# Fitting a minibinder to a PIN-family toxin

The binder covers a largely helical face of a putative bacterial PIN-family toxin from a toxin-antitoxin system. This surface mixes exposed hydrophobic side chains with polar and charged ones.

Target sequence: MKVVIDTNVIISAALGSQTCSEVILIAIKNAQIIEPNIVSVELSRFCEKLERKQQSDDKIKKIKNFFAVFLSFCVLKNPKKILNLSTDKPDNLFLSLSLEENAVYVTGDKNALAFAKENKIKATSPVDFMKKNN

Starting binder, 86 residues: NDDDARPKFTPSQLDKLYKILEKLLRAFADDDDDDDDDVGFTPEVIEILQKIVDNKLENYDEDGDDDDNEALLHELRFLRDVIEDN

Predicted starting complex, target first:
């Protein structure tokens, strides 16, 4: 199966979310993870935010290590056609890529889930992903 | 020009990377100042990650789209910087 994982799911795992962590571990073993290019930029920006907040260097290093290993499993590619589903730009890239790849978009964003349903894009919450794959 | 852009991992490499991911994710859930050497990269893991970077570079299509190439280079720079910090 193919999945596209919302950046916020990855960040939530780094912040200690058990559900998001399990989603990532299952996806690494059982799916092809496809991400738009902006995911690496968004993960880097999160690390920069932590540095500006003067979070522990050790904690930031662990989060950077997690992101690096996660990204090493990913296929990074942009969608060839971007749908006009929302004016909120990063969501459009993730949804467009999910449709183009016939992948399941994994996100906790209720607005993105509703837009996906309206546009027949496969999408699920992290909780529902766990119910279907656990 | 296959759609198979997946990294080429051996089962042993996948298991080691998965275990590091699992340890890191458990460390995030446990916000105690625990044993940090459990979540650091061993020389073997660093070698595996370096091979992943090299493999992504070998599969780099110089004739590909500029946006796709820029994305790959951004990912590779992030991965390299992390490897160097370990």
């Amino acid at each position: 199966m193919k999945v596209v994982i919302d950046t916020n799911v990855i960040i939530s795992a780094a912040l200690g979310s058990q559900t998001c962590s399990e989603v990532i571990l299952i996806a690494i073993k059982n799916a092809q993870i496809i991400e738009p290019n902006i995911v690496s930029v968004e993960l880097s920006r999160f690390c920069e935010k932590l540095e500006r907040k003067q979070q522990s260097d050790d904690k930031i290093k662990k989060i950077k290590n997690f992101f690096a290993v996660f990204l090493s499993f990913c296929v990074l590619k942009n969608p060839k056609k971007i749908l006009n589903l929302s004016t909120d730009k990063p969501d459009n890239l993730f949804l467009s890529l999910s449709l183009e790849e016939n992948a399941v978009y994994v996100t906790g964003d209720k607005n993105a889930l509703a837009f996906a349903k309206e546009n027949k894009i496969k999408a699920t919450s992290p909780v529902d992903f766990m119910k279907k794959n656990n | 020009n296959d759609d198979d852009a997946r990294p080429k991992f051996t089962p042993s490499q996948l298991d080691k990377l998965y275990k590091i991911l699992e340890k890191l994710l458990r460390a995030f859930a446990d916000d105690d100042d625990d044993d940090d050497d459990d979540v650091g990269f061993t020389p073997e893991v660093i070698e595996i990650l370096q091979k992943i970077v090299d493999n992504k570079l070998e599969n780099y299509d110089e004739d590909g789209d500029d946006d796709d190439n820029e994305a790959l280079l951004h990912e590779l720079r992030f991965l390299r910087d992390v490897i160097e910090d370990n």

Nothing here is measured in a lab; every structure and outcome is computed. Each design makes swaps in the template, the best binder so far, and replaces it only if predicted to bind better.

## Helix 3 and its surroundings

Design 1 makes N59A in helix 2, where N59 has no steady target contact. What verdict would you give it?

Result: Neutral; predicted binding is flat. Alanine also makes no steady contact, so the amide seems dispensable.

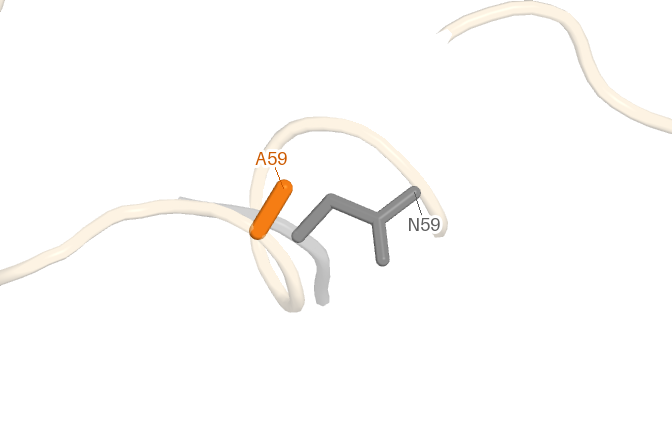
N59A, with no target residue near enough to draw; close-ups show old side chains in gray, new ones in orange and target residues in blue. Dashes in these pictures mark polar contacts in a single prediction; only those that persist from model to model count as bonds in the text.

Design 2 makes D3Y + D4G + D68E + E70R. D3 grazes target Q32, D68 grazes target N78, and the others lack steady contacts. Is the set beneficial, detrimental or neutral?

Result: Predicted to be beneficial, and this becomes the template. G4 brushes target V75 and E68 brushes target N37 and N78. Shedding negative charge from a very acidic binder may help, but no single swap can take credit.

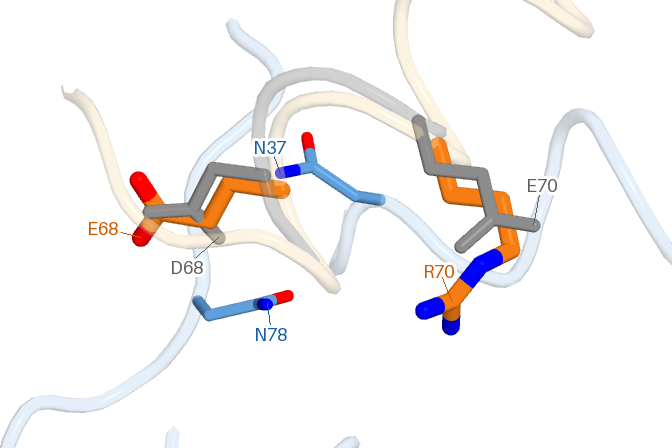
D68E + E70R near target N37 and N78.

Design 3 makes E68F in helix 3, where E68 only skims target N37 and N78. Does it hold the target more firmly than the template does?

Result: Yes, more firmly in the prediction, and it is carried forward. F68 packs against target N37 and K77 and gains a backbone hydrogen bond with N37. The broad ring probably supplies a surface that glutamate lacks.

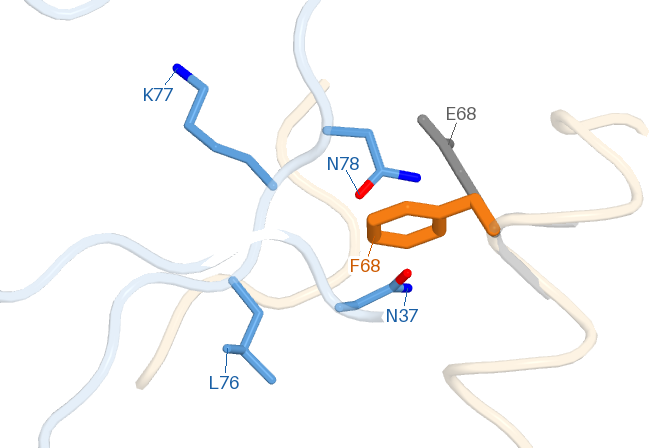
E68F beside target N37, L76, K77 and N78.

Design 4 makes V82A in helix 3, where V82 rests on target K64, N65 and A68. Is predicted binding lower or higher?

Result: Much lower. Alanine barely reaches target N65 and A68, and binder F68 loses its hydrogen bond. Valine's extra methyl groups likely fill space needed to seat the helix.

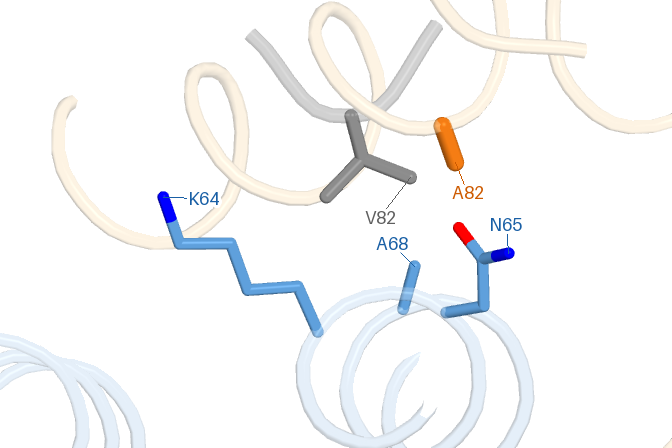
V82A facing target K64, N65 and A68.

Design 5 makes L72I in helix 3, where L72 lightly touches target N37. How does predicted affinity change?

Result: It falls. Isoleucine has no steady contact, and binder F68 loses its hydrogen bond and its packing on target K77. Branching next to the backbone suits helices less well and may unsettle this stretch.

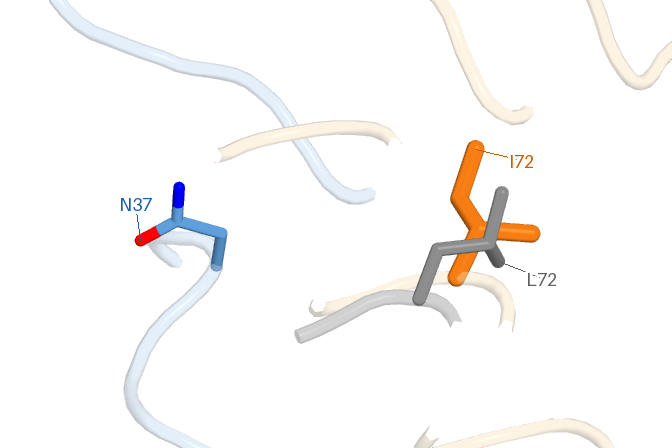
L72I near target N37.

## Helix 1 and neighbouring contacts

Design 6 makes I20Q + E22D + F28W + L49A. I20 lies on target V69, E22 on target L25, and F28 among target A14, K62, I63 and F66; L49 grazes target A68 and S72. What is your verdict?

Result: Strongly unfavourable; predicted binding drops, and no reliable pose emerges. Lost hydrophobic surface or crowding by tryptophan could be responsible, but the swaps cannot be separated.

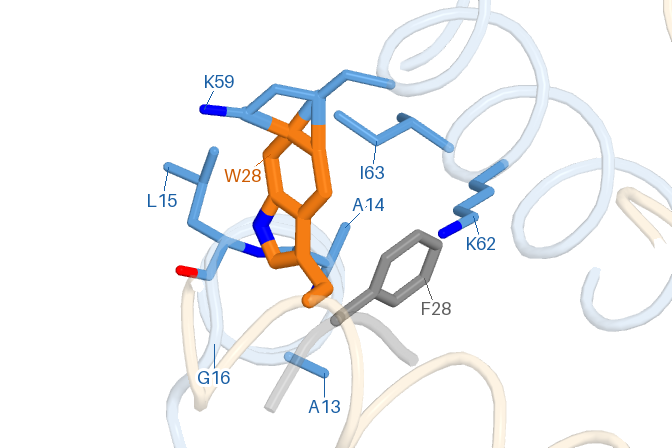
F28W amid target A13, A14, L15, G16, K59, K62 and I63.

Design 7 makes L25K, where binder L25 nestles against target A13, S21, L25 and F66. Which label fits: beneficial, detrimental or neutral?

Result: Detrimental in the prediction. Lysine forms hydrogen bonds with target Q18 and a salt bridge with target E22, but gives up target A13 and F66. The polar gains apparently fail to repay the lost hydrophobic packing.

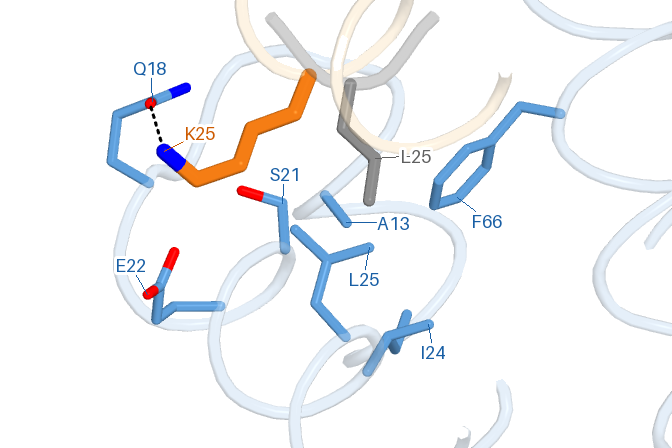
L25K with target A13, Q18, S21, E22, I24, L25 and F66.

Design 8 makes L24W + L49T + I52N + E75L. L24 meets target K62, N65 and F66, L49 skims target A68 and S72, I52 meets target S72, and E75 meets target S40 and L76. Is the target held more firmly?

Result: No, far less firmly in the prediction, with no trustworthy pose. Tryptophan may be too large, or the polar swaps in helix 2 may weaken the binder's core.

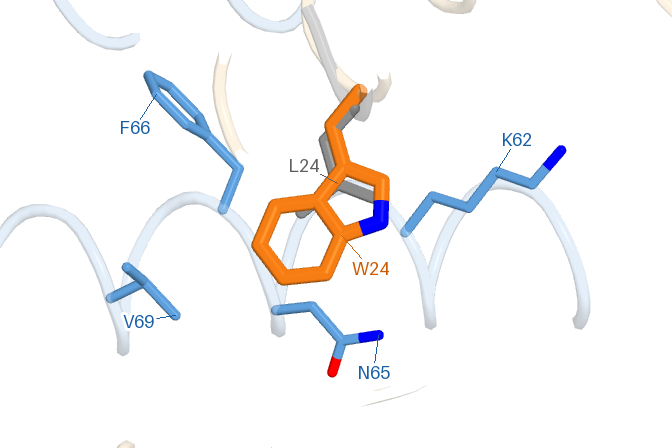
L24W against target K62, N65, F66 and V69.

## Around target N37 and the adjoining strand

Design 9 makes A71S in helix 3, where A71 sits against target N37. Is predicted binding lower or higher?

Result: Lower. Serine keeps that contact, but binder F68 loses its hydrogen bond and its hold on target K77. Serine's weaker helix preference may be the cause.

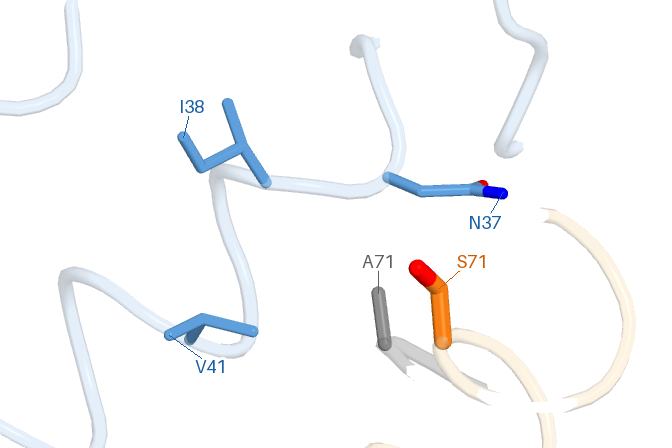
A71S near target N37, I38 and V41.

Design 10 makes G4P + D33M + A71I + L72E. G4 and D33 have no steady contacts, while A71 packs against target N37 and L72 brushes it. What happens to predicted affinity?

Result: It falls despite new contacts. M33 reaches target K59 and K62, I71 adds target I38 and V41, and E72 hydrogen-bonds to target N37, while binder F68 leaves target K77. More contacts need not mean a better fit, and the responsible swap is unknown.

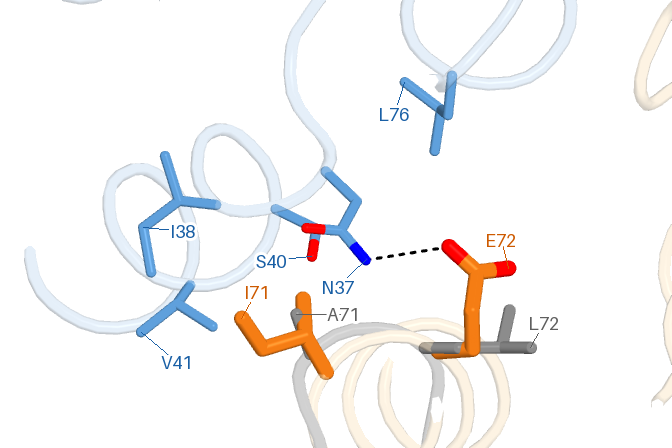
A71I + L72E with target N37, I38, S40, V41 and L76.

Design 11 makes H74A in helix 3, where H74 leans on target V41. What verdict does it earn?

Result: Favourable; predicted binding goes up, making this the template. Alanine hardly touches target V41, but binder F78 now reaches target C47. A small, helix-favouring residue may let the helix settle more snugly.

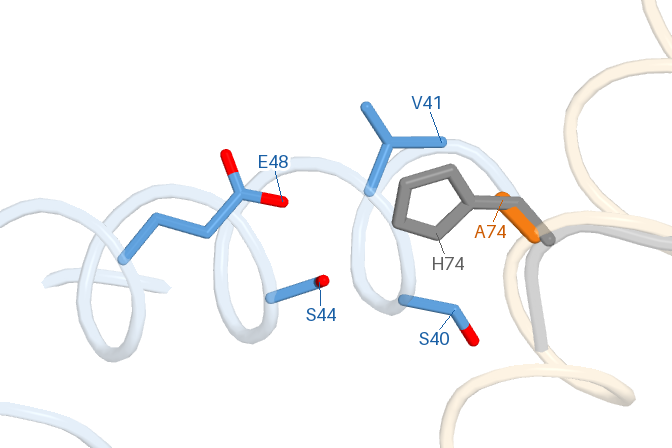
H74A opposite target S40, V41, S44 and E48.

Design 12 makes K56Y in helix 2, where K56 just reaches target L76. Is it beneficial, detrimental or neutral?

Result: Predicted to be strongly detrimental. Tyrosine makes the same faint contact, so local packing does not explain this. Elsewhere, contacts shift, with binder F68 losing its hydrogen bond and binder V39 leaving target K62.

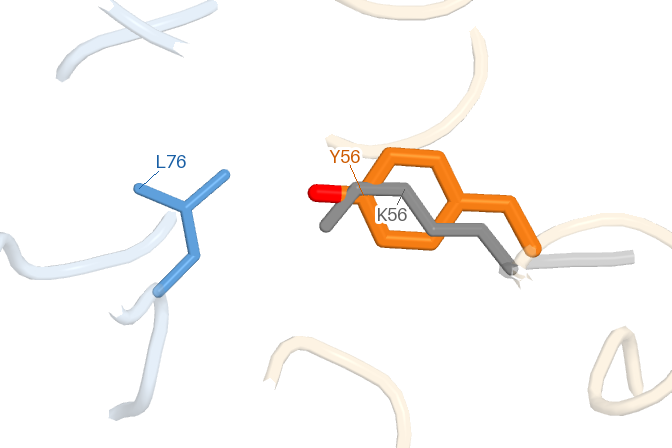
K56Y near target L76.

## The hydrophobic face

Design 13 makes L25F + F28Y + D36E + F78Y. Binder L25 and F28 both pack around target F66, D36 grazes target K62, and F78 contacts target S44, C47, K64, F67 and A68. Does the grip tighten?

Result: No, it is predicted to loosen greatly, and the pose is too uncertain to read. Extra bulk and hydroxyl groups may suit these close-packed sites poorly, though no swap is isolated.

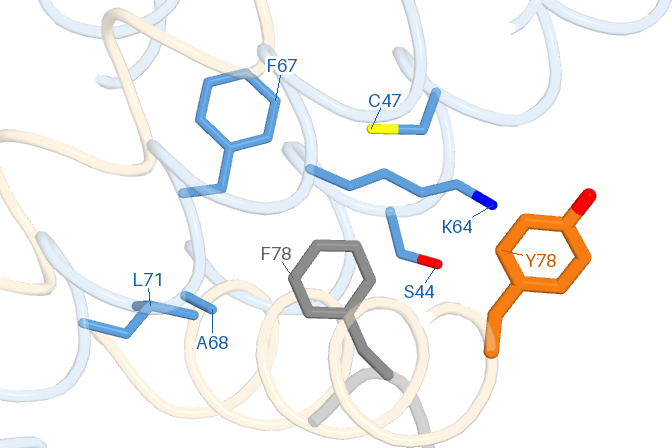
F78Y laid onto the earlier pose, among target S44, C47, K64, F67, A68 and L71.

Design 14 makes G4A + R6F + L21I + F41Y. G4 has no steady contact, R6 lies on target F73, L21 on target I28, F66, V69 and F70, and F41 on target N65 and V69. Is predicted binding lower or higher?

Result: Much lower. I21 keeps the same partners, but F6 loses target F73, Y41 loses target V69, and binder F68 loses its hydrogen bond. These losses may add up.

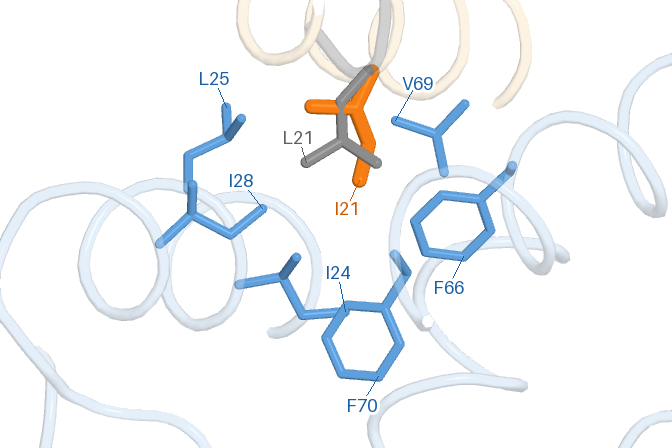
L21I with target I24, L25, I28, F66, V69 and F70.

Design 15 makes G4K + L17M + F41G + E75F. G4 lacks steady contacts, L17 covers target V69 and F73, F41 covers target N65 and V69, and E75 meets target S40. How does predicted affinity respond?

Result: It falls sharply. M17 keeps both partners, F75 trades target S40 for target L71, and G41 has no steady contact. Removing the ring at 41 is a plausible but unproven cause.

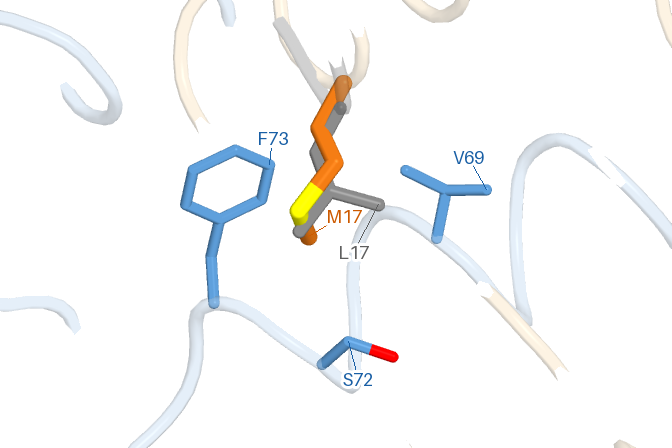
L17M against target V69, S72 and F73.

## The rim of the interface

Design 16 makes E22Q in helix 1, where binder E22 rests on target L25. What verdict fits?

Result: Neutral; predicted binding is flat. Glutamine keeps the contact, suggesting that the charge is unnecessary.

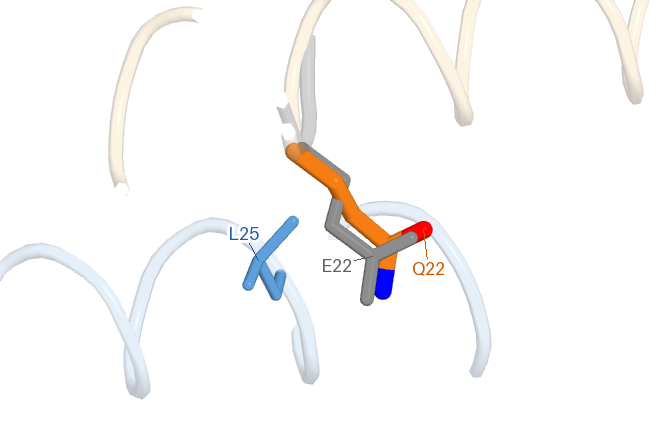
E22Q beside target L25.

Design 17 makes P7V in the first loop, where P7 has no steady contact. Would you label it beneficial, detrimental or neutral?

Result: Neutral in the prediction. Valine also stays clear of the target, and proline's rigidity seems unneeded.

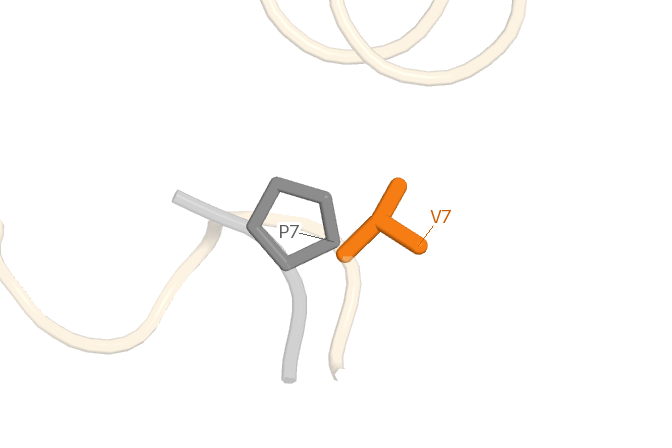
P7V, with no target residue close enough to draw.

Design 18 makes F68L, where F68 now packs against target N37 and N78 and has a backbone hydrogen bond with N37. Is the target bound more firmly?

Result: No, far less firmly in the prediction. Leucine retains both packing partners but loses the hydrogen bond. Since the ring also outperforms glutamate, its shape probably helps position the backbone in a way that hydrophobicity alone cannot.

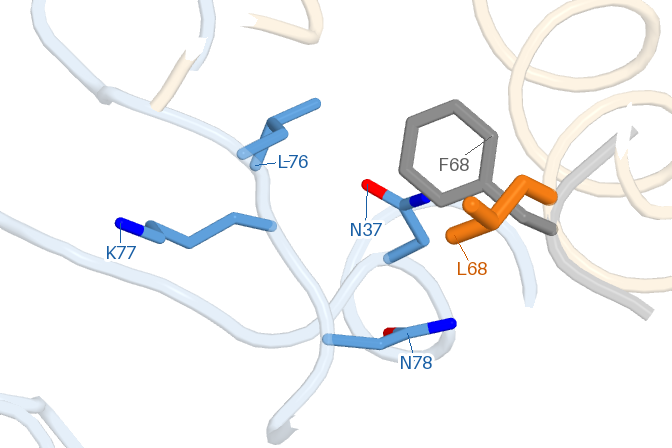
F68L beside target N37, L76, K77 and N78.

Design 19 makes E22F, again at the binder residue resting on target L25. Is predicted binding lower or higher?

Result: Neither; essentially the same. Phenylalanine keeps that contact, while binder F78 loses target C47. With glutamate, glutamine and phenylalanine performing alike, this position appears tolerant.

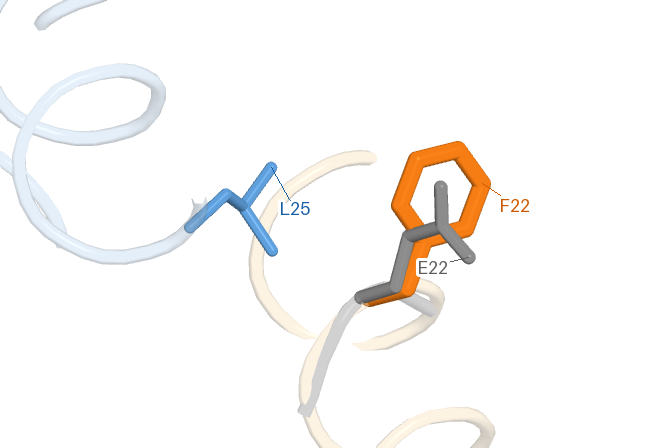
E22F beside target L25.

## What this target wants

The best binder is design 11, carrying D3Y + D4G + D68F + E70R + H74A. It is predicted to bind far better than the start, with a confidently modelled interface.

Final sequence: NDYGARPKFTPSQLDKLYKILEKLLRAFADDDDDDDDDVGFTPEVIEILQKIVDNKLENYDEDGDDDFNRALLAELRFLRDVIEDN

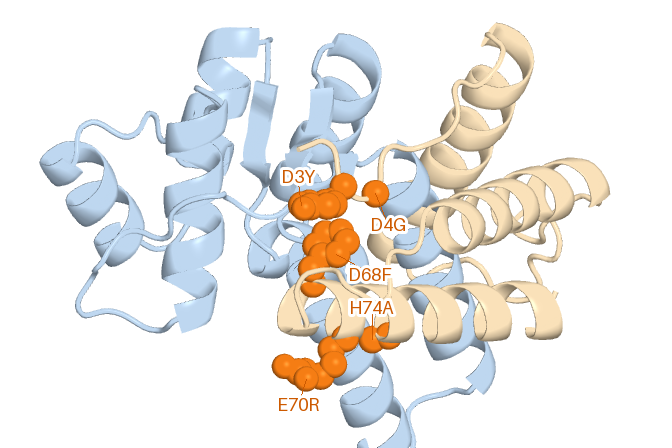
The final complex, with the target pale blue, the binder pale orange and side chains changed from the start as orange spheres.

The predictions favor a hydrophobic face, with binder L17, I20, L21, L24, L25, F28 and F41 covering the patch around target F66, V69 and F73. Of these, only L25 is tested alone, and leucine beats lysine despite the latter's salt bridge.

On helix 3, they favor phenylalanine at 68 against target N37, alanine at 71 and 74, leucine at 72, and valine at 82 against target K64 and A68. Binder F78 packs broadly around target F67, though it is never swapped alone.

Binder positions 7, 22 and 59 tolerate their single swaps. The predictions argue against shrinking 68 or 82, serine at 71, isoleucine at 72, tyrosine at 56, and changing several well-packed residues at once.